How can a small helical protein grip a surface that mixes long, positively charged side chains with exposed prolines and other nonpolar groups? The charges favor water or acidic partners, while the nonpolar groups favor burial. This is the problem posed by a site on the UBC core domain of probable ubiquitin-conjugating enzyme E2 33 from Arabidopsis thaliana.

The target sequence is: ACIKRLQKEYRALCKEPVSHVVARPSPNDILEWHYVLEGSEGTPFAGGFYYGKIKFPPEYPYKPPGITMTTPNGRFVTQKKICLSMSDFHPESWNPMWSVSSILTGLLSFMMDNSPTTGSVNTSVAEKQRLAKSSLAFNCKSVTFRKLFPEYVEKYSQ

The starting design, a 64-residue minibinder, is: MSKEEFRDALYIFTRMLIEYVVKNTDDEDIIDEIFDIFFEVLQTPDEFLDRIEEKARKFKKKIQ

In silico complex, binder last:
């Protein structure tokens, strides 16, 4: 059920792409997806490309996934689970009808907001902007990122 | 070529093929078929990939 649900969600995401969000399953584990979020204009994150992971439990979609961000961003501690209503920090608020695209759109929206949560950090607007400018270069150092997101590697080279 | 490298190559190839197919046709049967191939690649056991890699190696020797 979990695997079939994730296959359906990936098919839907490919056929109807969501603005500012890209997500792909790992070649080695369909329960581990990797994502890239594009920072919104008019925010400190503008021009930034934020790479991270979603780890799905075998009970998905009946239990929420865990979410981490790898790219230094000034909003979330890297490699630490991000606490939001659509993640495994809040199983009581989880809705099994929510999709990967909804989860990632919600993460992007929450990232653009300044509300503190478990795993958030306090940094200046200038530091966030500096990290946004260097985010793509940072991501391209990762072999896994280059494998999963070659279009962003090409963007960096242009 | 290691089995990780071979699986990675299949993953990349089928992903690129999905992007091409989705952009260039609305034929749902063709789209469904390419996704079925992609997910089969993701679920293929390592020992099966080893057998395919060995067969490819043997074929390469025959045509040299």
């Amino acid at each position: 059920a979990c695997i079939k649900r994730l296959q359906k969600e990936y098919r839907a995401l490919c056929k109807e792409p969501v603005s500012h969000v890209v997500a792909r399953p790992s070649p080695n584990d369909i329960l581990e997806w990797h994502y890239v979020l594009e920072g919104s204009e008019g925010t400190p994150f503008a021009g930034g490309f934020y790479y991270g992971k979603i780890k799905f439990p075998p009970e998905y979609p009946y239990k929420p996934p865990g979410i981490t961000m790898t790219t230094p961003n000034g909003r979330f501690v890297t490699q630490k689970k991000i606490c939001l209503s659509m993640s495994d920090f809040h199983p009581e608020s989880w809705n099994p009808m929510w999709s990967v695209s909804s989860i990632l759109t919600g993460l992007l929206s929450f990232m653009m907001d300044n509300s503190p949560t478990t795993g958030s950090v306090n940094t200046s607007v200038a530091e966030k902007q500096r990290l946004a400018k260097s985010s793509l270069a940072f991501n391209c150092k990762s072999v896994t990122f280059r494998k999963l997101f070659p279009e962003y590697v090409e963007k960096y080279s242009q | 070529m290691s089995k990780e490298e071979f699986r990675d190559a299949l993953y990349i190839f089928t992903r690129m093929l999905i992007e091409y197919v989705v952009k260039n046709t609305d034929d749902e049967d063709i789209i469904d078929e390419i996704f079925d191939i992609f997910f089969e690649v993701l679920q293929t056991p390592d020992e099966f990939l080893d057998r395919i890699e060995e067969k490819a190696r043997k074929f390469k020797k025959k045509i040299q």

All structures and effects here come from computation, and none from experiment. Each candidate carries binder mutations made on the current lead, the best design so far, and they are kept only if it comes out ahead.

What happens with tryptophan in place of Phe38, in the binder's second helix? The candidate ranks lower. Phe38 rests against the target's Tyr10 and Pro25, and the mutant cannot be placed reliably on the target. The larger ring may not fit that space.

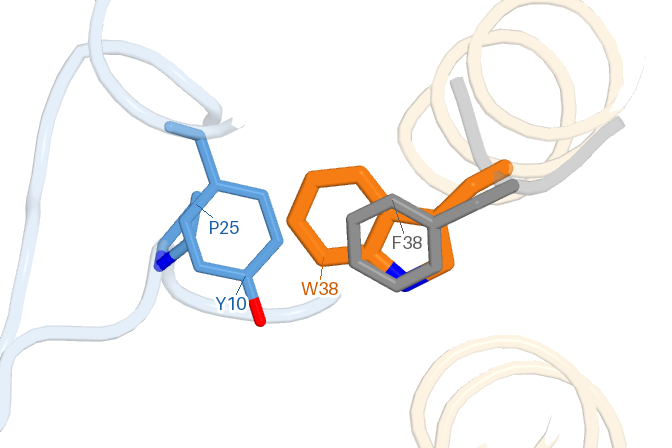
Tryptophan (orange, the new side chain) in place of Phe38 (gray, the old), with the target's Tyr10 and Pro25 in blue. Only one of the repeated predictions is pictured each time, with dashes for its possible hydrogen bonds; only those that persist from model to model count as bonds in the text.

How does the second helix take tryptophan in place of Glu28 and aspartate in place of Ile31? The ranking hardly moves. Glu28 forms a salt bridge with the target's Lys15, while Ile31 has no lasting partner. Tryptophan cannot keep that bridge, and the modelled complex is too uncertain to show whether aspartate compensates.

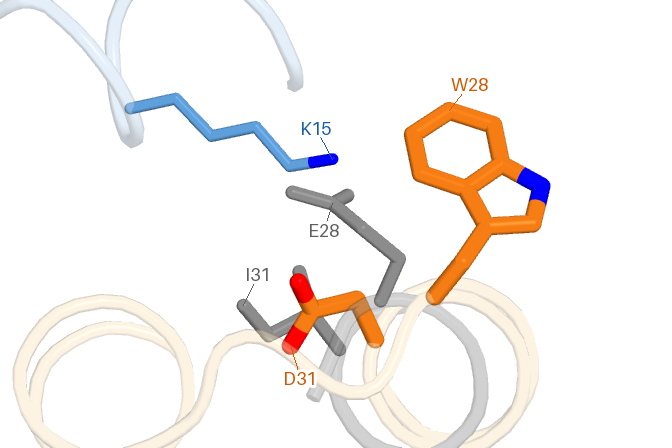
Tryptophan in place of Glu28 and aspartate in place of Ile31, with the target's Lys15.

What about leucine in place of both Ile18, in the first helix, and Phe39, in the second? This pair comes out behind in the prediction. Ile18 only grazes the target's Cys14, whereas Phe39 covers its Gln7, Tyr10 and Ile30. Losing the broad ring is the likelier cause, though the mutations are not separated and no dependable structure emerges.

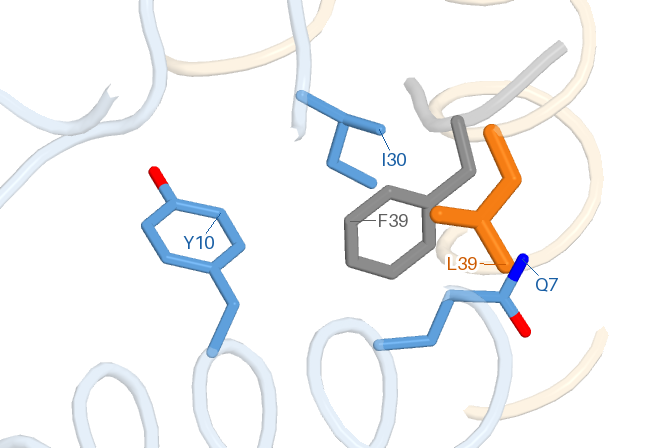
Leucine in place of Phe39, with the target's Gln7, Tyr10 and Ile30.

What does aspartate in place of Ile12 do in the first helix? The candidate ranks level with the current lead. Ile12 just brushes the target's Lys147, so there is little contact to lose. An acid might pair with that lysine, but the binder's placement is too doubtful to tell.

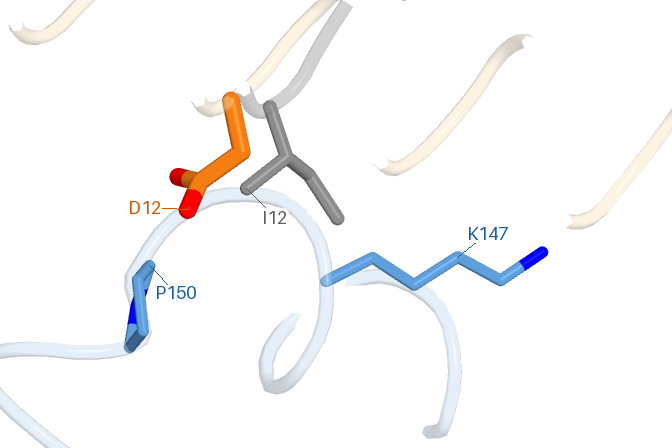
Aspartate in place of Ile12, with the target's Lys147 and Pro150.

And serine in place of Gln43, in the second helix? The prediction is essentially unchanged. Glutamine skims the target's Ile3 and Gln7, and the shorter serine finds no steady partner. A new hydrogen bond from the binder's Arg7 to the target's Asn28 brings no evident net benefit.

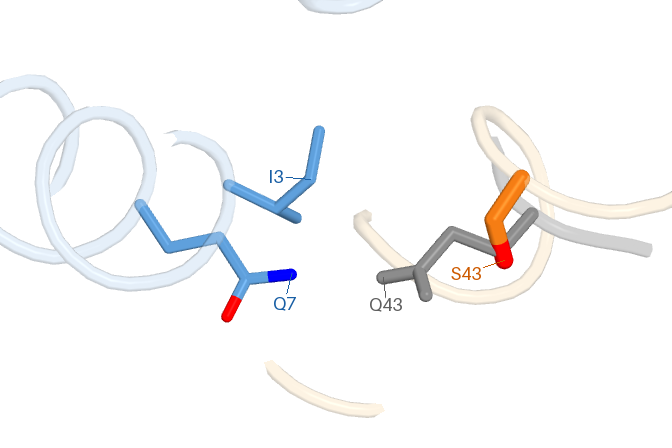
Serine in place of Gln43, with the target's Ile3 and Gln7.

What follows from isoleucine in place of Leu42, also in the second helix? It is predicted to stabilize the complex greatly, and the candidate becomes the current lead. Both isomers lie against the target's Pro25 and Pro27, and the binder's Gln43 now hydrogen bonds to the target's Gln7. Branching closer to the backbone may seat the helix better on the prolines, although so small a change in contacts does not fully explain the gain.

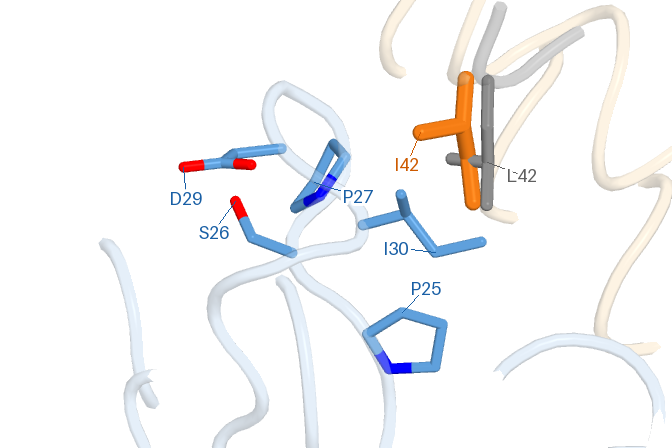
Isoleucine in place of Leu42, with the target's Pro25, Pro27 and Ile30.

How does a candidate fare with methionine in place of Tyr11, aspartate in place of Ile31, serine in place of Ile42 and valine in place of Gln43? It ranks far lower, with no trustworthy structure. Tyr11, in the first helix, hydrogen bonds to the backbone of the target's Pro25 and leans on its Pro27 and Leu148. Methionine cannot donate that bond, serine offers the prolines little nonpolar surface, and valine cannot hydrogen bond to the target's Gln7. Any of these could contribute.

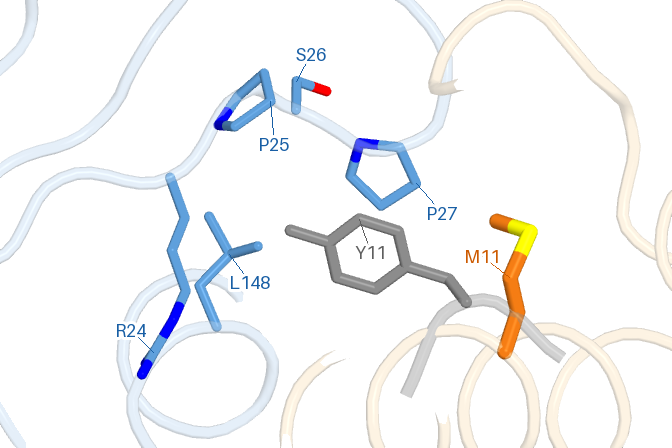
Methionine in place of Tyr11, with the target's Pro25, Pro27 and Leu148.

What is the effect of glutamine in place of Arg15, in the first helix? The candidate roughly ties with the current lead. Arg15 lies against the target's Arg24 despite their like charges, and hydrogen bonds to the backbone of its Leu148. Glutamine keeps the Arg24 contact without repulsion and bonds to the target's Tyr10 instead, but the binder's Glu19 now sits near the target's similarly charged Glu151. These changes may cancel.

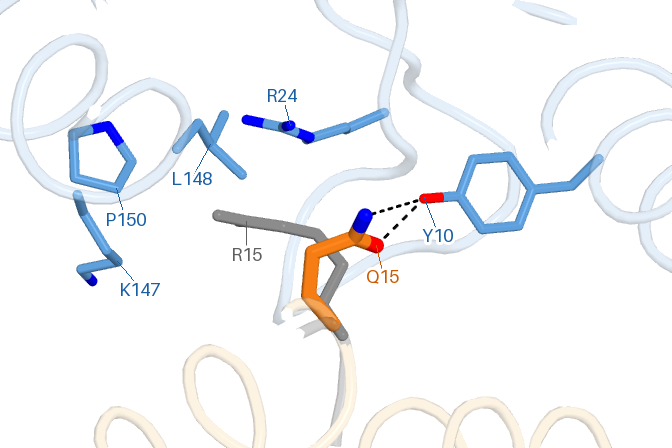
Glutamine in place of Arg15, with the target's Tyr10, Arg24 and Leu148.

What of phenylalanine in place of Ala9, glutamine in place of Glu19, and glutamate in place of both Tyr20 and Asp26? Together they leave the ranking about where it is. Of these positions in the first helix and following loop, only Glu19 engages the target, and its salt bridge to Arg24 fades to a light touch. That bridge appears dispensable here.

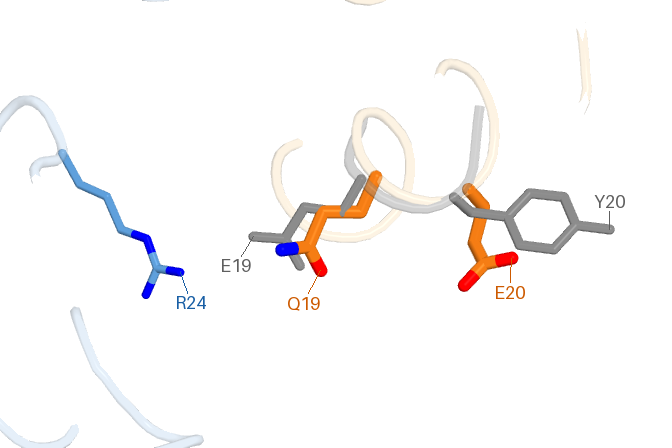
Glutamine in place of Glu19 and glutamate in place of Tyr20, with the target's Arg24.

Where does a candidate land with leucine in place of both Ile12 and Gln43, arginine in place of Glu54 and glutamine in place of Arg57? It comes out ahead in the prediction, and all four mutations are carried forward. Leu12 settles on the target's Pro150. Leu43 gives up the hydrogen bond to the target's Gln7 but reaches its Ile3 as well as Ile30. Positions 54 and 57, in the third helix, make no steady contact. Added nonpolar burial is a plausible reason, though no single mutation can be credited.

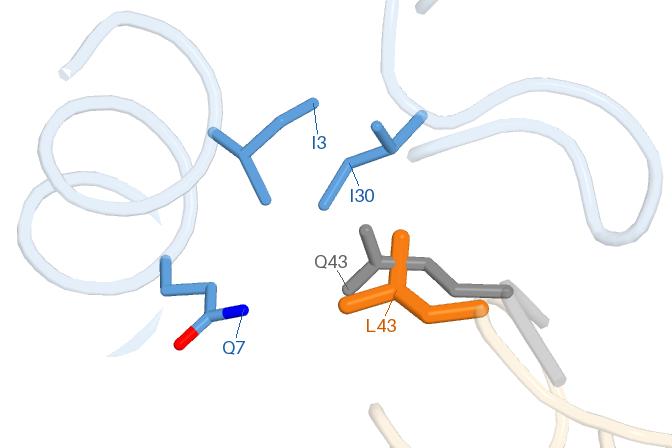
Leucine in place of Gln43, with the target's Ile3, Gln7 and Ile30.

What does tryptophan in place of Tyr11 bring? The ranking stays much the same, so the mutation is not kept. The indole preserves the hydrogen bond to the target's Pro25 backbone and the contacts with its Pro27 and Leu148, and also meets its Arg24. Meanwhile the binder's Glu19 loses its salt bridge to that arginine, while its Glu28 gains one to the target's Arg11. The trade looks even.

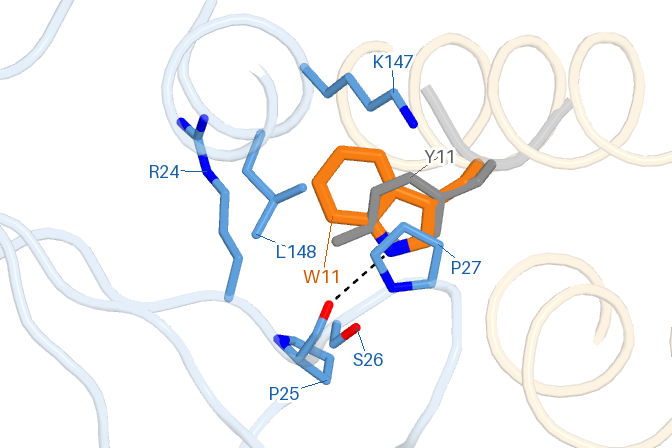
Tryptophan in place of Tyr11, with the target's Arg24, Pro25, Pro27 and Leu148.

How about arginine in place of Met16, in the first helix? It comes out neither ahead nor behind. Neither side chain holds a contact with the target. Elsewhere, the binder's Val22 and Asp32 let go of the target's Lys15 and Arg11, respectively, at no apparent cost.

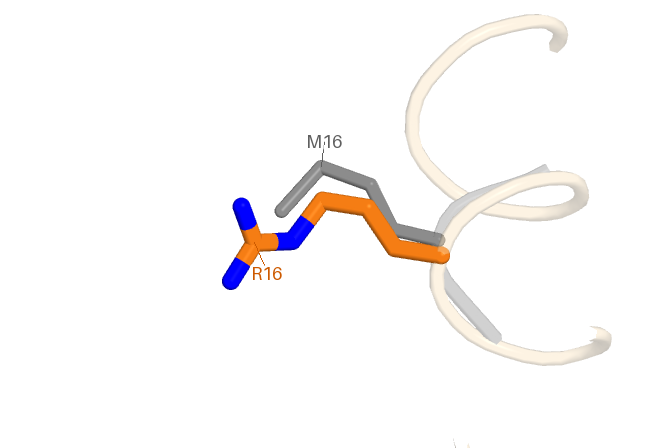
Arginine in place of Met16, with no target residue near enough to draw.

What results from phenylalanine in place of Tyr11 with tyrosine in place of Ile42? The pair is predicted to destabilize the complex severely. Phe11 still touches the target's Pro27 and Leu148 but lacks the hydroxyl that bonds to its Pro25 backbone. Tyr42 adds hydrogen bonds to the backbone of the target's Ser26, Asp29 and Ile30, yet the binder's Phe38 parts from the target's Pro25, and Phe39 from its Ile30. The missing bond, displacement by the bulky tyrosine, or both may outweigh the new contacts.

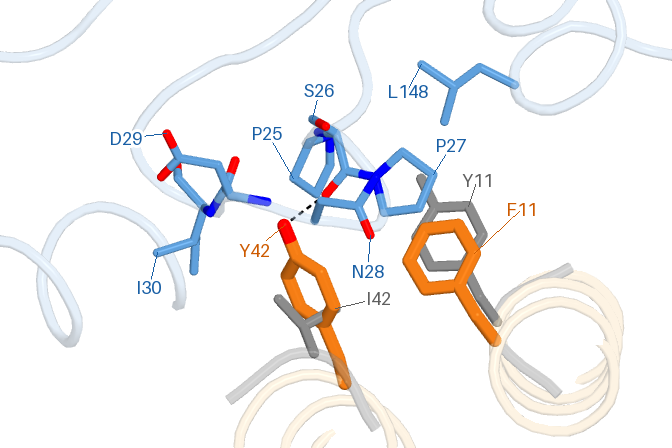
Phenylalanine in place of Tyr11 and tyrosine in place of Ile42, with the target's Pro25 through Ile30 and Leu148.

What if tryptophan in place of Tyr11 comes with glutamate in place of Phe48, in the third helix? This candidate ranks far higher and becomes the current lead. Trp11 again keeps tyrosine's backbone hydrogen bond and spreads over the target's Arg24, Pro27 and Leu148. Since tryptophan alone is neutral, the gain points to Glu48, by itself or in combination. Position 48 has no steady target contact before or after, so the contacts leave this unexplained.

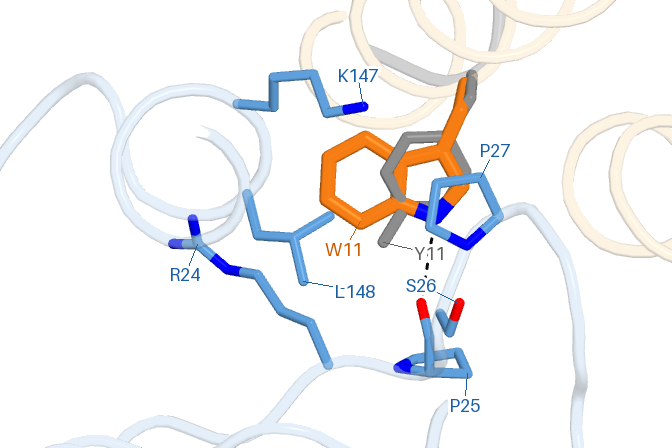
Tryptophan in place of Tyr11, beside the target's Arg24, Pro25, Pro27 and Leu148.

How does the complex respond to glutamine in place of Asp8, alanine in place of Arg15, arginine in place of Phe35 and tyrosine in place of Phe39? The candidate falls far behind in the prediction, and its placement is uncertain. Asp8, in the first helix, forms a salt bridge with the target's Lys147. Phe35, in the second, covers the target's Tyr10, Arg11 and Cys14. Removing an acid and putting a cation beside Arg11 both seem ill suited to this basic surface, but the effects cannot be separated.

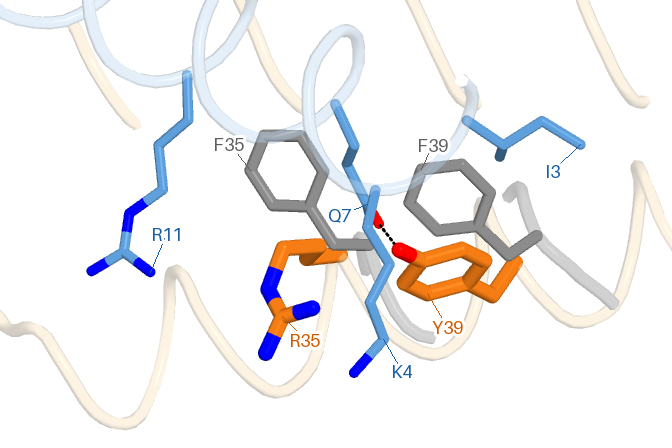
Arginine in place of Phe35 and tyrosine in place of Phe39, with the old binder laid onto the new pose and the target's Ile3, Lys4, Gln7 and Arg11.

What comes of glutamate in place of both Trp11 and Asp32, aspartate in place of Ile31 and tyrosine in place of Ile42? The result ranks much lower. Of tryptophan's target partners, Glu11 retains only Pro27. Asp31 forms salt bridges with the target's Arg11 and Lys15, while position 32 loses its own to Arg11. Tyr42 bonds to the target's Pro25 backbone, but the binder's Leu12 and Leu43 slip off the target's Pro150 and Ile30. New polar contacts apparently fail to repay the lost nonpolar ones.

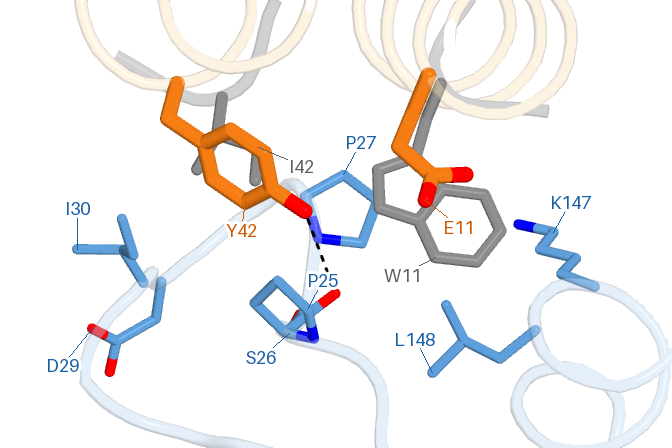
Glutamate in place of Trp11 and tyrosine in place of Ile42, with the target's Pro25, Pro27, Ile30 and Leu148.

What happens with valine in place of Phe38? This single mutation is predicted to destabilize the complex greatly, and no reliable arrangement is found. Valine is probably too short to span the target's Tyr10 and Pro25. With tryptophan also ranking lower, the space seems matched to a phenyl ring.

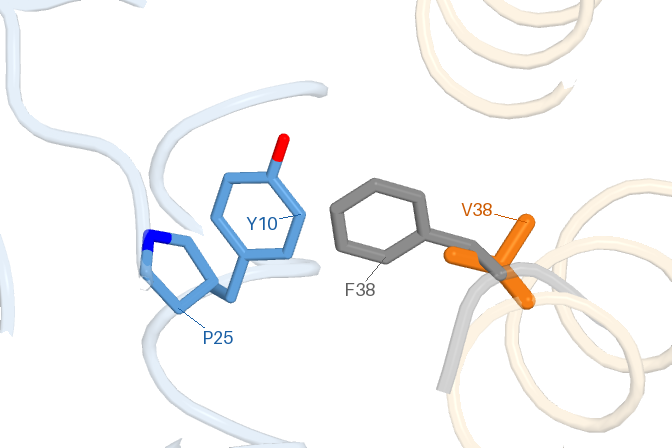
Valine in place of Phe38, with the target's Tyr10 and Pro25.

And aspartate in place of Glu4, serine in place of Phe35, tyrosine in place of Phe38 and tryptophan in place of Ile42? These come out far behind in the prediction, without a credible structure. Glu4, in the first helix, only grazes the target's Asn28 and Lys147. The other mutations remove one ring from the nonpolar face and enlarge side chains beside the target's Pro25, which plausibly spoils the fit.

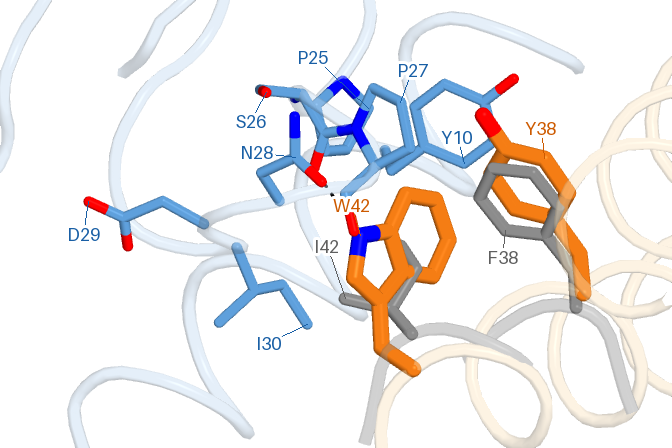
Tyrosine in place of Phe38 and tryptophan in place of Ile42, with the target's Tyr10 and Pro25 through Ile30.

How does asparagine in place of Trp11 fare alongside tryptophan in place of Asp32? The candidate ranks lower. Asn11 touches only the target's Pro27, giving up the backbone hydrogen bond, and Trp32 lies along the target's Arg11 without pairing with its charge. Either loss may matter, and the restored salt bridge between the binder's Glu19 and the target's Arg24 does not make up the difference.

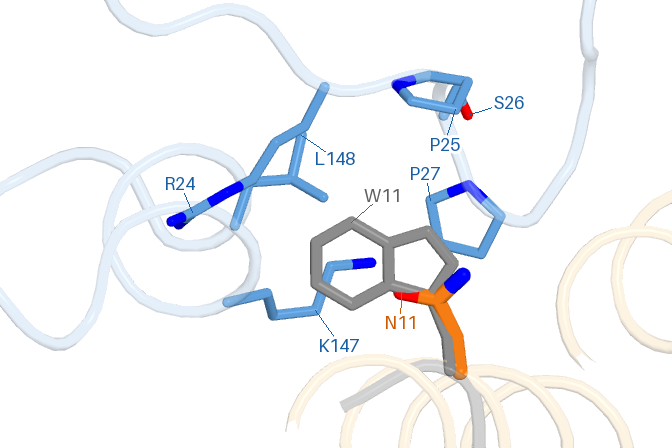
Asparagine in place of Trp11, with the target's Arg24, Pro25, Pro27 and Leu148.

The best design overall carries Trp11, Leu12, Ile42, Leu43, Glu48, Arg54 and Gln57. It ranks far higher than the start, and its interface is predicted with confidence.

Its sequence is: MSKEEFRDALWLFTRMLIEYVVKNTDDEDIIDEIFDIFFEVILTPDEELDRIERKAQKFKKKIQ

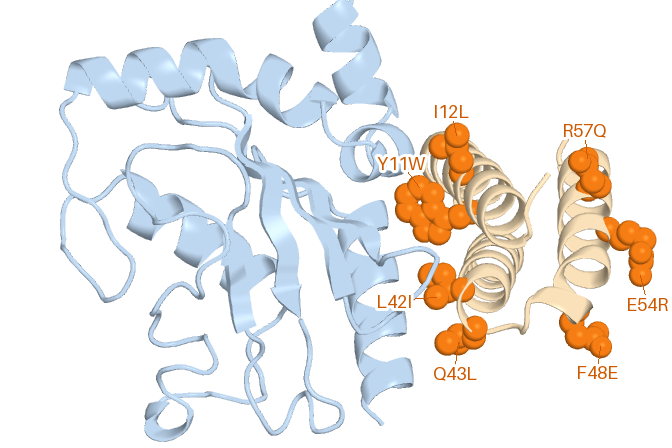
The whole final complex, with the target pale blue, the binder pale orange and the side chains that differ from the start as orange spheres.

The predictions favor a closely fitted nonpolar face on the binder's second helix. Phe35, Phe38 and Phe39 surround the target's Tyr10, and the binder's Ile42 meets the target's Pro25, Pro27 and Ile30, with single mutations giving the clearest support for phenylalanine at 38 and isoleucine at 42. At binder position 11 they favor an aromatic hydrogen bond donor, tyrosine or tryptophan, directed at the target's Pro25 backbone. Leucines at 12 and 43 extend the nonpolar contact, and Glu48 is favored alongside Trp11 for reasons the interface does not reveal.

Around this core, the binder's Asp8, Glu28 and Asp32 pair with the target's Lys147, Lys15 and Arg11, although several salt bridges come and go with little predicted effect. The predictions disfavor resizing Phe38. They also disfavor combinations that replace Phe35 or Phe39, remove the ring or donor at 11, or put serine or a bulky aromatic at 42, even when new hydrogen bonds appear in exchange.